# Shaping a minibinder for Neurotrophin 1

This site on Neurotrophin 1, from Chelicerata, poses a problem of mixed chemistry. Tryptophan, phenylalanine and proline rings lie among polar side chains and exposed backbone. A binder has to cover the greasy surfaces without stripping water from polar groups that it cannot supply with a new partner.

Target sequence: MSNTDTILLPLPSSDFVNRVVDKSMTKVRIMYEELQTVGDPELFKNQYGDSPAARGSFACETQANVMRPGWAQESVSGDWMVIINTDLFPQKVRTESCSRPNEPCSFISPYYDSTCQQRYSLHRLLAVYPHDPNRSPVVALFKFPAGCSCRVDPVRKNDIEQRKIRK

Starting binder, a helical protein of 65 residues: MESLRDAAQWMADNLDDEEARRRMAETDEYFRQLYEFMQATIHDMGVSLEGFRRFLRTLIPELDQ

Predicted structure:
């Protein structure tokens, strides 16, 4: 049985994806193997230790997830594409989403306008064009959540004046 | 609704009415699945509402097959 962190709905027909992959199996295998040569999980060792006193708190909390997308929007064209996610060619994406997007940051004075803002990164994924099973699969770039940053601005003069008026 | 295609078409026709979409999601299983995907796409992944409308226009012909 498949992992519970599988493809988001709506799902493309598995027959459609399998037909396109079978038609271009050699090309798909080569492109998939090239994608797998990138990344080293040892790059991010925990540098803060396991002690609670050694860890700070983040002004914007996040939720991490691992997904196998079925559809995604190509970052340059804006076209939606079907992502190849089969047992032979699984493509997982680790995401990191703001727990409270666009809300004030923790630990920031109310004197400032602070907001937790969702950040994104581009992921290279092997994809096929919908509605055209004869077109070759391609590697394209897709945007996914990748962390959460606190944006801090000073309180505007206009907001102060509006408070005086509304009284 | 009788299919995911019907739900996608209804959603495309009602993208500007958030209360209507919320109510439909409480009563129709095909629509609820699509609504949850819309929420994840727009709110979590930063796709604009216009980007999601484009998704629906891409999806509907696929479901006609």
């Amino acid at each position: 049985m498949s992992n519970t962190d599988t493809i988001l709905l709506p799902l493309p027909s598995s027959d459609f994806v399998n037909r396109v992959v079978d038609k271009s199996m050699t090309k798909v295998r080569i492109m998939y193997e090239e994608l797998q040569t990138v990344g080293d999980p040892e790059l991010f060792k925990n540098q803060y230790g396991d002690s609670p006193a050694a860890r700070g708190s983040f002004a914007c909390e996040t939720q991490a997830n691992v997904m196998r997308p079925g559809w995604a929007q190509e970052s340059v064209s804006g076209d939606w594409m079907v992502i190849i996610n089969t047992d032979l060619f699984p493509q997982k994406v680790r995401t990191e989403s703001c727990s409270r997007p666009n809300e004030p940051c923790s630990f920031i004075s109310p004197y400032y306008d602070s907001t937790c803002q969702q950040r994104y990164s581009l992921h290279r994924l092997l994809a096929v064009y919908p509605h055209d099973p004869n077109r070759s699969p391609v590697v394209a770039l897709f945007k996914f959540p990748a962390g959460c940053s606190c944006r801090v601005d000073p309180v505007r003069k206009n907001d102060i004046e509006q408070r005086k008026i509304r009284k | 609704m009788e299919s995911l295609r019907d739900a996608a078409q209804w959603m495309a026709d009602n993208l500007d009415d958030e209360e209507a979409r919320r109510r439909m999601a409480e009563t129709d299983e095909y629509f609820r699945q699509l609504y949850e995907f819309m929420q994840a796409t727009i709110h979590d992944m930063g796709v604009s509402l216009e980007g999601f409308r484009r998704f629906l226009r891409t999806l509907i012909p696929e479901l006609d097959q």

All structures and binding outcomes here are computed predictions, not measurements. Each mutant is made from, and compared with, the best design so far, called the incumbent.

## Methionine 45 to aspartate

Problem: What happens when methionine 45, in the binder's third helix, becomes aspartate?

Solution: Predicted affinity falls steeply, and methionine stays. Met45 rests against the target's Phe144 and Pro145, whereas the mutant cannot be placed reliably. A short, charged side chain probably makes a poor partner for these nonpolar rings.

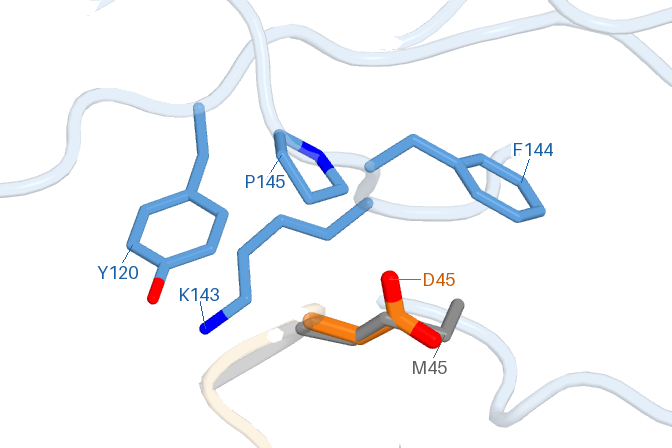
Methionine 45 to aspartate, overlaid on the incumbent's pose near target Tyr120, Phe144 and Pro145, with the old side chain gray, the new one orange and target residues blue. Dashes in these pictures mark polar contacts in a single prediction; the discussion ignores those that don't recur across predictions.

## Phenylalanine 37 to tyrosine

Problem: Does it matter if the ring of binder Phe37, in the third helix, gains a hydroxyl?

Solution: With tyrosine, predicted affinity is about the same, so the incumbent stands. Either ring meets the target's Leu9, which suggests that the hydroxyl adds little. Binder Thr41 loses its contact with target Trp80 at no evident net cost.

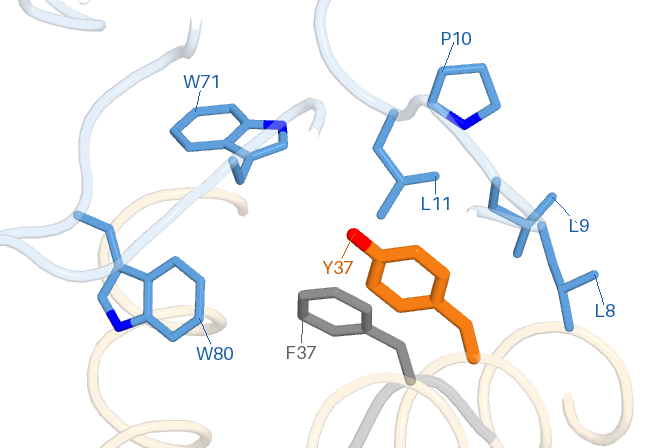
Phenylalanine 37 to tyrosine beside target Leu9, Pro10 and Trp80.

## Leucine 59 to lysine

Problem: How does lysine fare in place of leucine 59, in the binder's fourth helix?

Solution: The mutant is a far poorer predicted binder and is dropped. Leu59 lies against target Pro10, but with lysine no convincing complex emerges. The likely cost is moving a charge out of water into nonpolar surroundings.

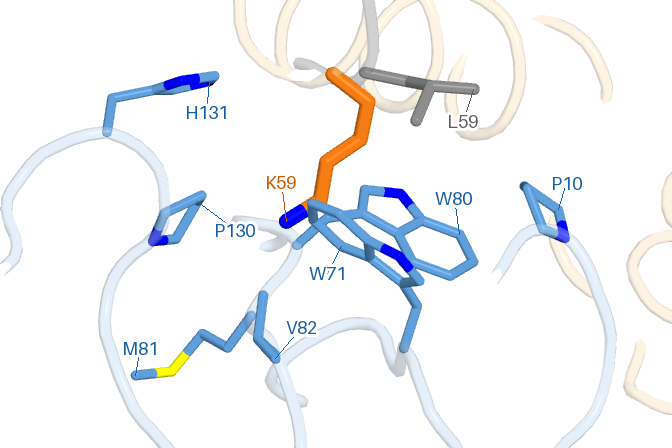
Leucine 59 to lysine, overlaid on the incumbent's pose near target Pro10, Trp71 and Trp80.

## Leucine 59 to glutamate

Problem: What does glutamate, with the opposite charge, do at the same position?

Solution: Computed binding goes down, and leucine remains. The binding geometry is again uncertain, with nothing dependable replacing the contact with target Pro10. Both charges lose, suggesting that the position prefers a hydrocarbon side chain.

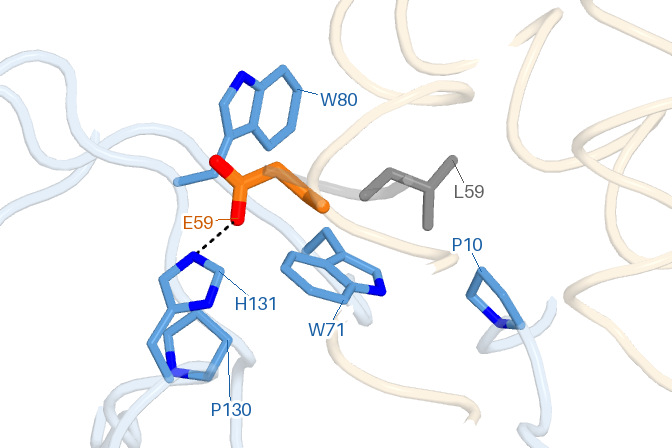
Leucine 59 to glutamate near target Pro10, Trp71 and His131.

## Arginine 54 to glutamine

Problem: What follows when arginine 54, in the binder's fourth helix, becomes neutral glutamine?

Solution: Predicted affinity hardly moves, and arginine is retained. Arg54 forms a salt bridge with target Asp79, hydrogen bonds to the backbone of Ser77, and touches Gly78 and Trp80. Glutamine keeps only the Trp80 contact. The polar links may be worth little overall because water competes for the same groups.

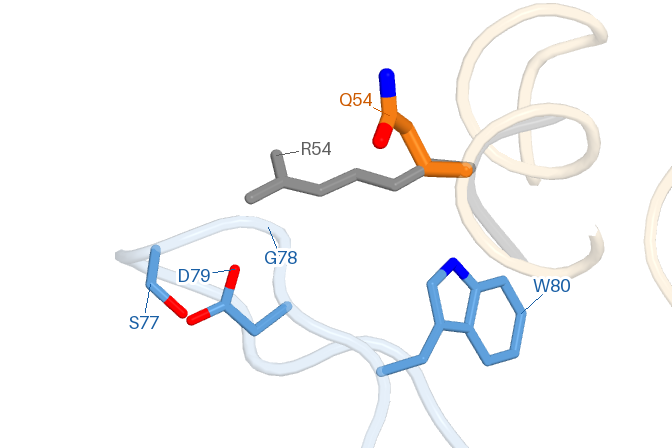
Arginine 54 to glutamine alongside target Ser77, Gly78, Asp79 and Trp80.

## Phenylalanine 37 to aspartate

Problem: How does the binder respond to aspartate in place of Phe37?

Solution: Predicted affinity is much lower, so phenylalanine stays. Its ring covers target Leu9, while the aspartate mutant has no trustworthy placement. Given that tyrosine is tolerated, this position seems to need a broad nonpolar surface.

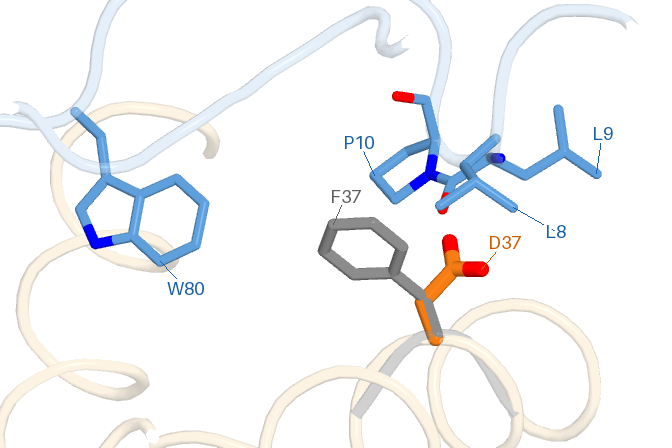
Phenylalanine 37 to aspartate, overlaid on the incumbent's pose near target Leu9, Pro10 and Trp80.

## Aspartate 44 to isoleucine

Problem: What is the effect of changing aspartate 44, in the binder's third helix, to isoleucine?

Solution: Predicted affinity rises, and this mutant becomes the incumbent. Both side chains merely graze the target's Ser97, Tyr120 and Pro145, so contacts do not explain the gain. Isoleucine may suit the helix better, or removing a charge at the rim of the interface may help.

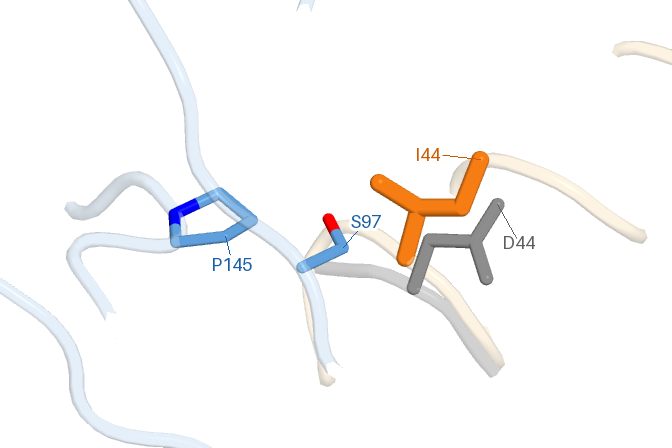
Aspartate 44 to isoleucine near target Ser97 and Pro145.

## Glycine 46 to tryptophan and proline 61 to threonine

Problem: What comes of pairing tryptophan at binder loop position 46 with threonine at position 61 in the fourth helix?

Solution: Computed binding goes down sharply, and neither mutation is kept. In the incumbent, Gly46 brushes target Tyr120 and Lys143, and Pro61 leans on target His131. The mutant finds no clear docking arrangement. Tryptophan could strain a loop suited to flexible glycine, but either mutation might be responsible.

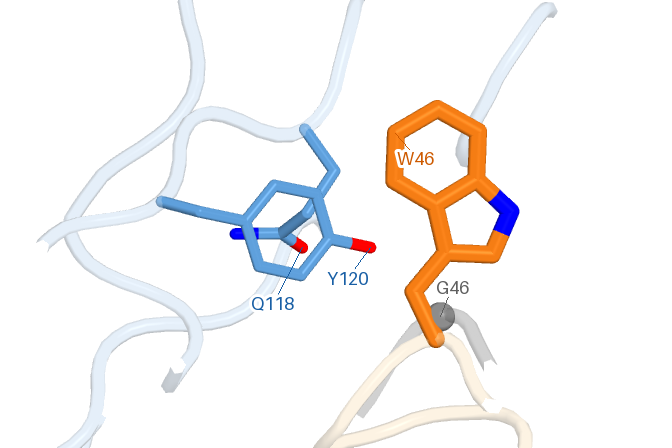
Glycine 46 to tryptophan near target Gln118 and Tyr120.

## Leucine 59 to glutamate, revisited

Problem: How does glutamate at binder position 59 fare in the current incumbent?

Solution: It makes a poorer predicted binder, and leucine is kept. Here Leu59 contacts target Trp71. Glutamate touches Trp71, Trp80 and His131 and hydrogen bonds to that histidine, but the binder shifts.

Binder Leu63 gains contacts with target Phe16 and Trp71. Meanwhile binder Gly51 loses its backbone hydrogen bond to target Trp80, and binder Arg54 loses its links to target Ser77 and Gly78. Accommodating the charge apparently costs more than the new contacts return.

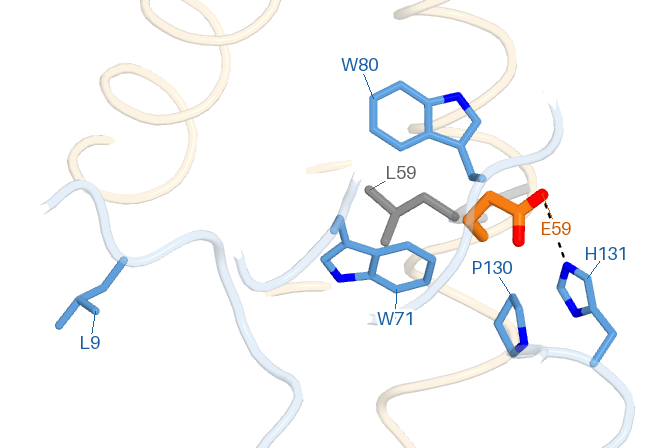
Leucine 59 to glutamate among target Trp71, Trp80 and His131.

## Valine 47 to tryptophan

Problem: What happens if valine 47, in the loop between the binder's third and fourth helices, becomes tryptophan?

Solution: Predicted affinity falls a long way, leaving the incumbent in place. Val47 sits against target Trp80, and the mutant's position on the target is uncertain. There may be too little room for a double ring.

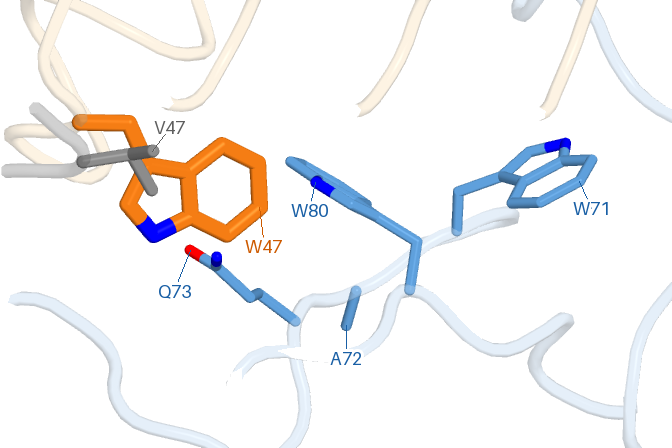
Valine 47 to tryptophan beside target Trp71, Gln73 and Trp80.

## Valine 47 to proline

Problem: What about proline, which is close to valine in size, at the same position?

Solution: This is also a much poorer predicted binder, so valine stays. No reliable complex is available to show whether the contact with target Trp80 survives. Bulk is an unlikely cause here, but proline restricts the backbone and removes an amide hydrogen. Both replacements may disturb the loop's shape by different routes.

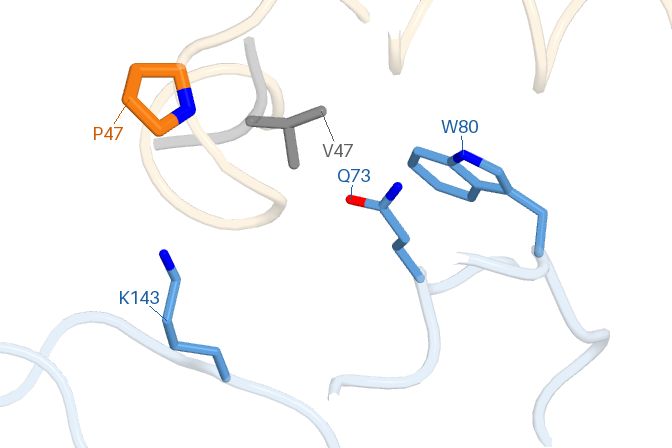
Valine 47 to proline, overlaid on the incumbent's pose near target Gln73, Trp80 and Lys143.

## Alanine 40 to isoleucine

Problem: How does isoleucine compare with alanine at position 40 of the binder's third helix?

Solution: Computed binding goes up, and Ile40 joins Ile44 in the incumbent. Alanine makes no consistent contact with the target, whereas isoleucine reaches the target's Ile7. The larger side chain plausibly extends the buried nonpolar surface.

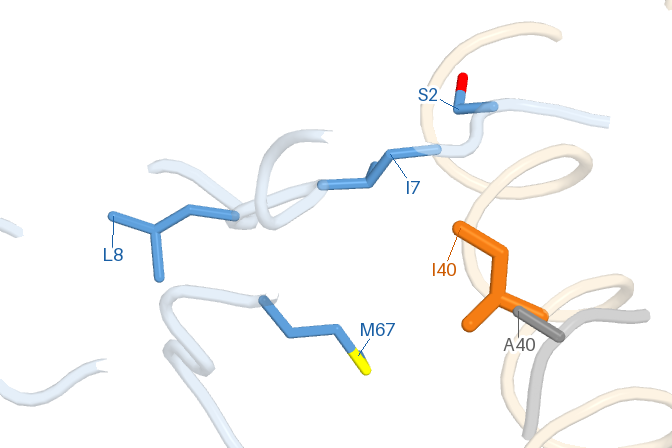
Alanine 40 to isoleucine near target Ile7, Leu8 and Met67.

## Glutamate 62 to phenylalanine

Problem: What results from exchanging glutamate 62, in the binder's fourth helix, for phenylalanine?

Solution: Predicted affinity is lower, and the incumbent is unchanged. Glu62 touches target Pro130 and His131, hydrogen bonding to both the backbone and side chain of the histidine. Phenylalanine instead meets target Pro12, Phe16, Trp71 and Pro130. In this background, the nonpolar contacts seem not to repay the lost hydrogen bonds.

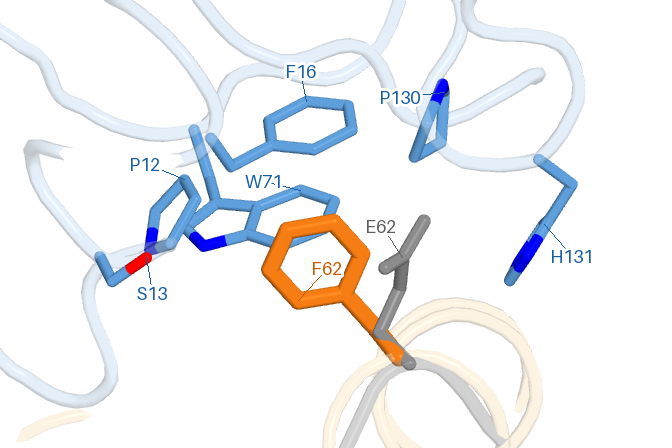
Glutamate 62 to phenylalanine among target Pro12, Phe16, Trp71 and His131.

## Glutamate 29 to proline and glutamate 62 to phenylalanine

Problem: What if Phe62 comes together with proline at position 29, in the binder's third helix?

Solution: Predicted affinity is higher, and both mutations enter the incumbent. Phe62 again trades the hydrogen bonds to target His131 for contacts with Pro12, Phe16 and Trp71, while still touching Pro130. Neither glutamate nor proline at binder position 29 engages the target consistently.

Since Phe62 alone loses, Pro29 makes the difference in this pairing, although contacts do not show why. It may adjust or stiffen the binder's fold. Its effect without Phe62 is untested.

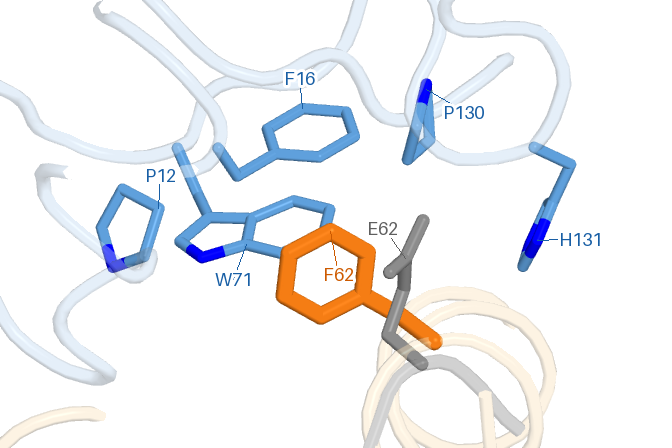
Glutamate 62 to phenylalanine in the double mutant, near target Pro12, Phe16, Trp71 and Pro130.

## Arginine 54 to lysine

Problem: How does lysine serve in place of binder Arg54?

Solution: Computed binding is essentially level, and arginine stays. Lysine preserves the salt bridge to target Asp79, the contacts with Gly78 and Trp80, and the hydrogen bond to the Gly78 backbone, losing only the one to Ser77. Together with the glutamine result, this suggests a tolerant position.

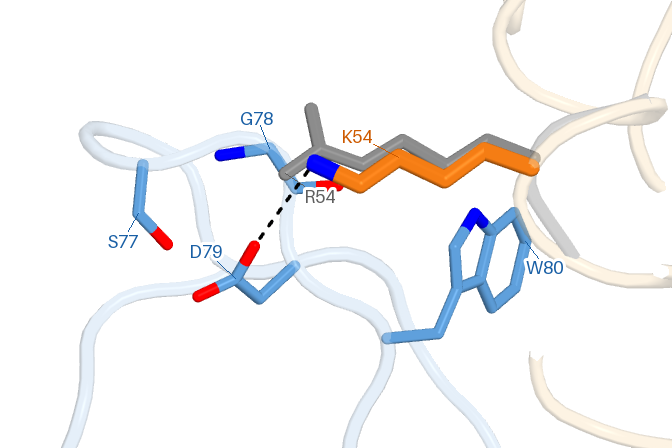
Arginine 54 to lysine alongside target Ser77, Gly78, Asp79 and Trp80.

## Glycine 46 to tryptophan and valine 47 to serine

Problem: What do tryptophan at position 46 and serine at position 47 do together in the binder's loop?

Solution: Predicted affinity falls heavily, and both are discarded. In the incumbent, Gly46 only skims target Tyr120 and Lys143, as Val47 does Gln73 and Trp80. The new tryptophan settles against Tyr120 and the serine hydrogen bonds to Gln73, but binder Met45 loses its contact with target Met67. An altered loop may unseat the neighbouring methionine, though the two mutations' effects cannot be separated.

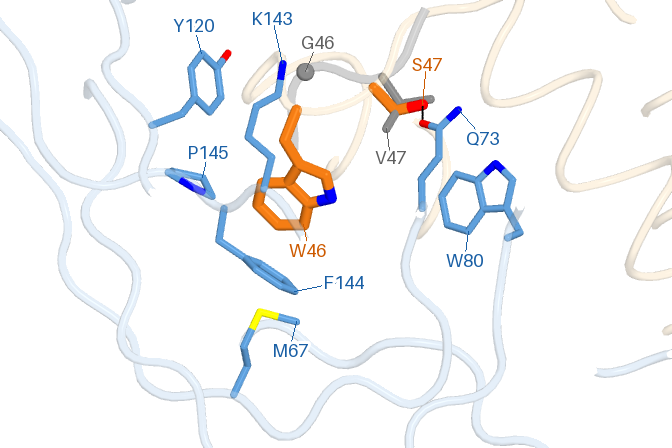
Glycine 46 to tryptophan and valine 47 to serine near target Met67, Gln73, Trp80 and Tyr120.

## What this target wants from a binder

The best design overall combines glutamate 29 to proline, alanine 40 to isoleucine, aspartate 44 to isoleucine and glutamate 62 to phenylalanine. It is a far better predicted binder than the start, and its interface is modelled with confidence.

Final sequence: MESLRDAAQWMADNLDDEEARRRMAETDPYFRQLYEFMQITIHIMGVSLEGFRRFLRTLIPFLDQ

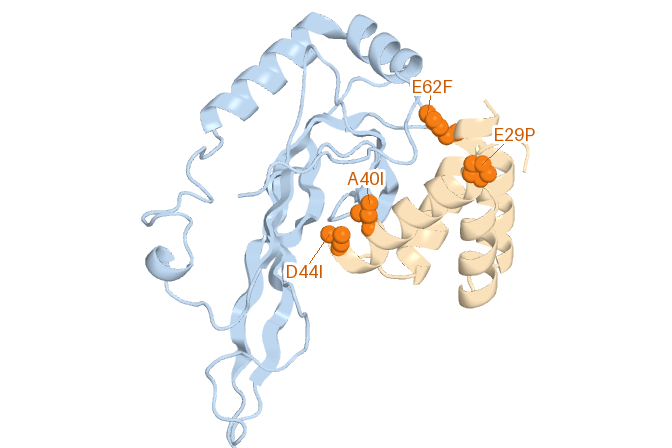
The whole final complex, with the target pale blue, the binder pale orange and side chains that differ from the start as orange spheres.

The predictions favor a largely nonpolar face on the binder's third and fourth helices: an aromatic ring at 37 against target Leu9, methionine at 45 against Met67 and Phe144, and leucine at 59 against Pro10 and Trp71. Binder Thr41, Gly51, Phe55 and Thr58 all engage target Trp80, though no mutant tests them.

Around this core, the predictions prefer isoleucine at binder positions 40 and 44, and favor phenylalanine at 62 only when Pro29 accompanies it. Position 54 accepts arginine, lysine or glutamine. They argue against aspartate at 37 or 45, either charge at 59, and bulky or backbone-restricting residues in the loop at 46 and 47, where glycine and valine remain the preferred pair.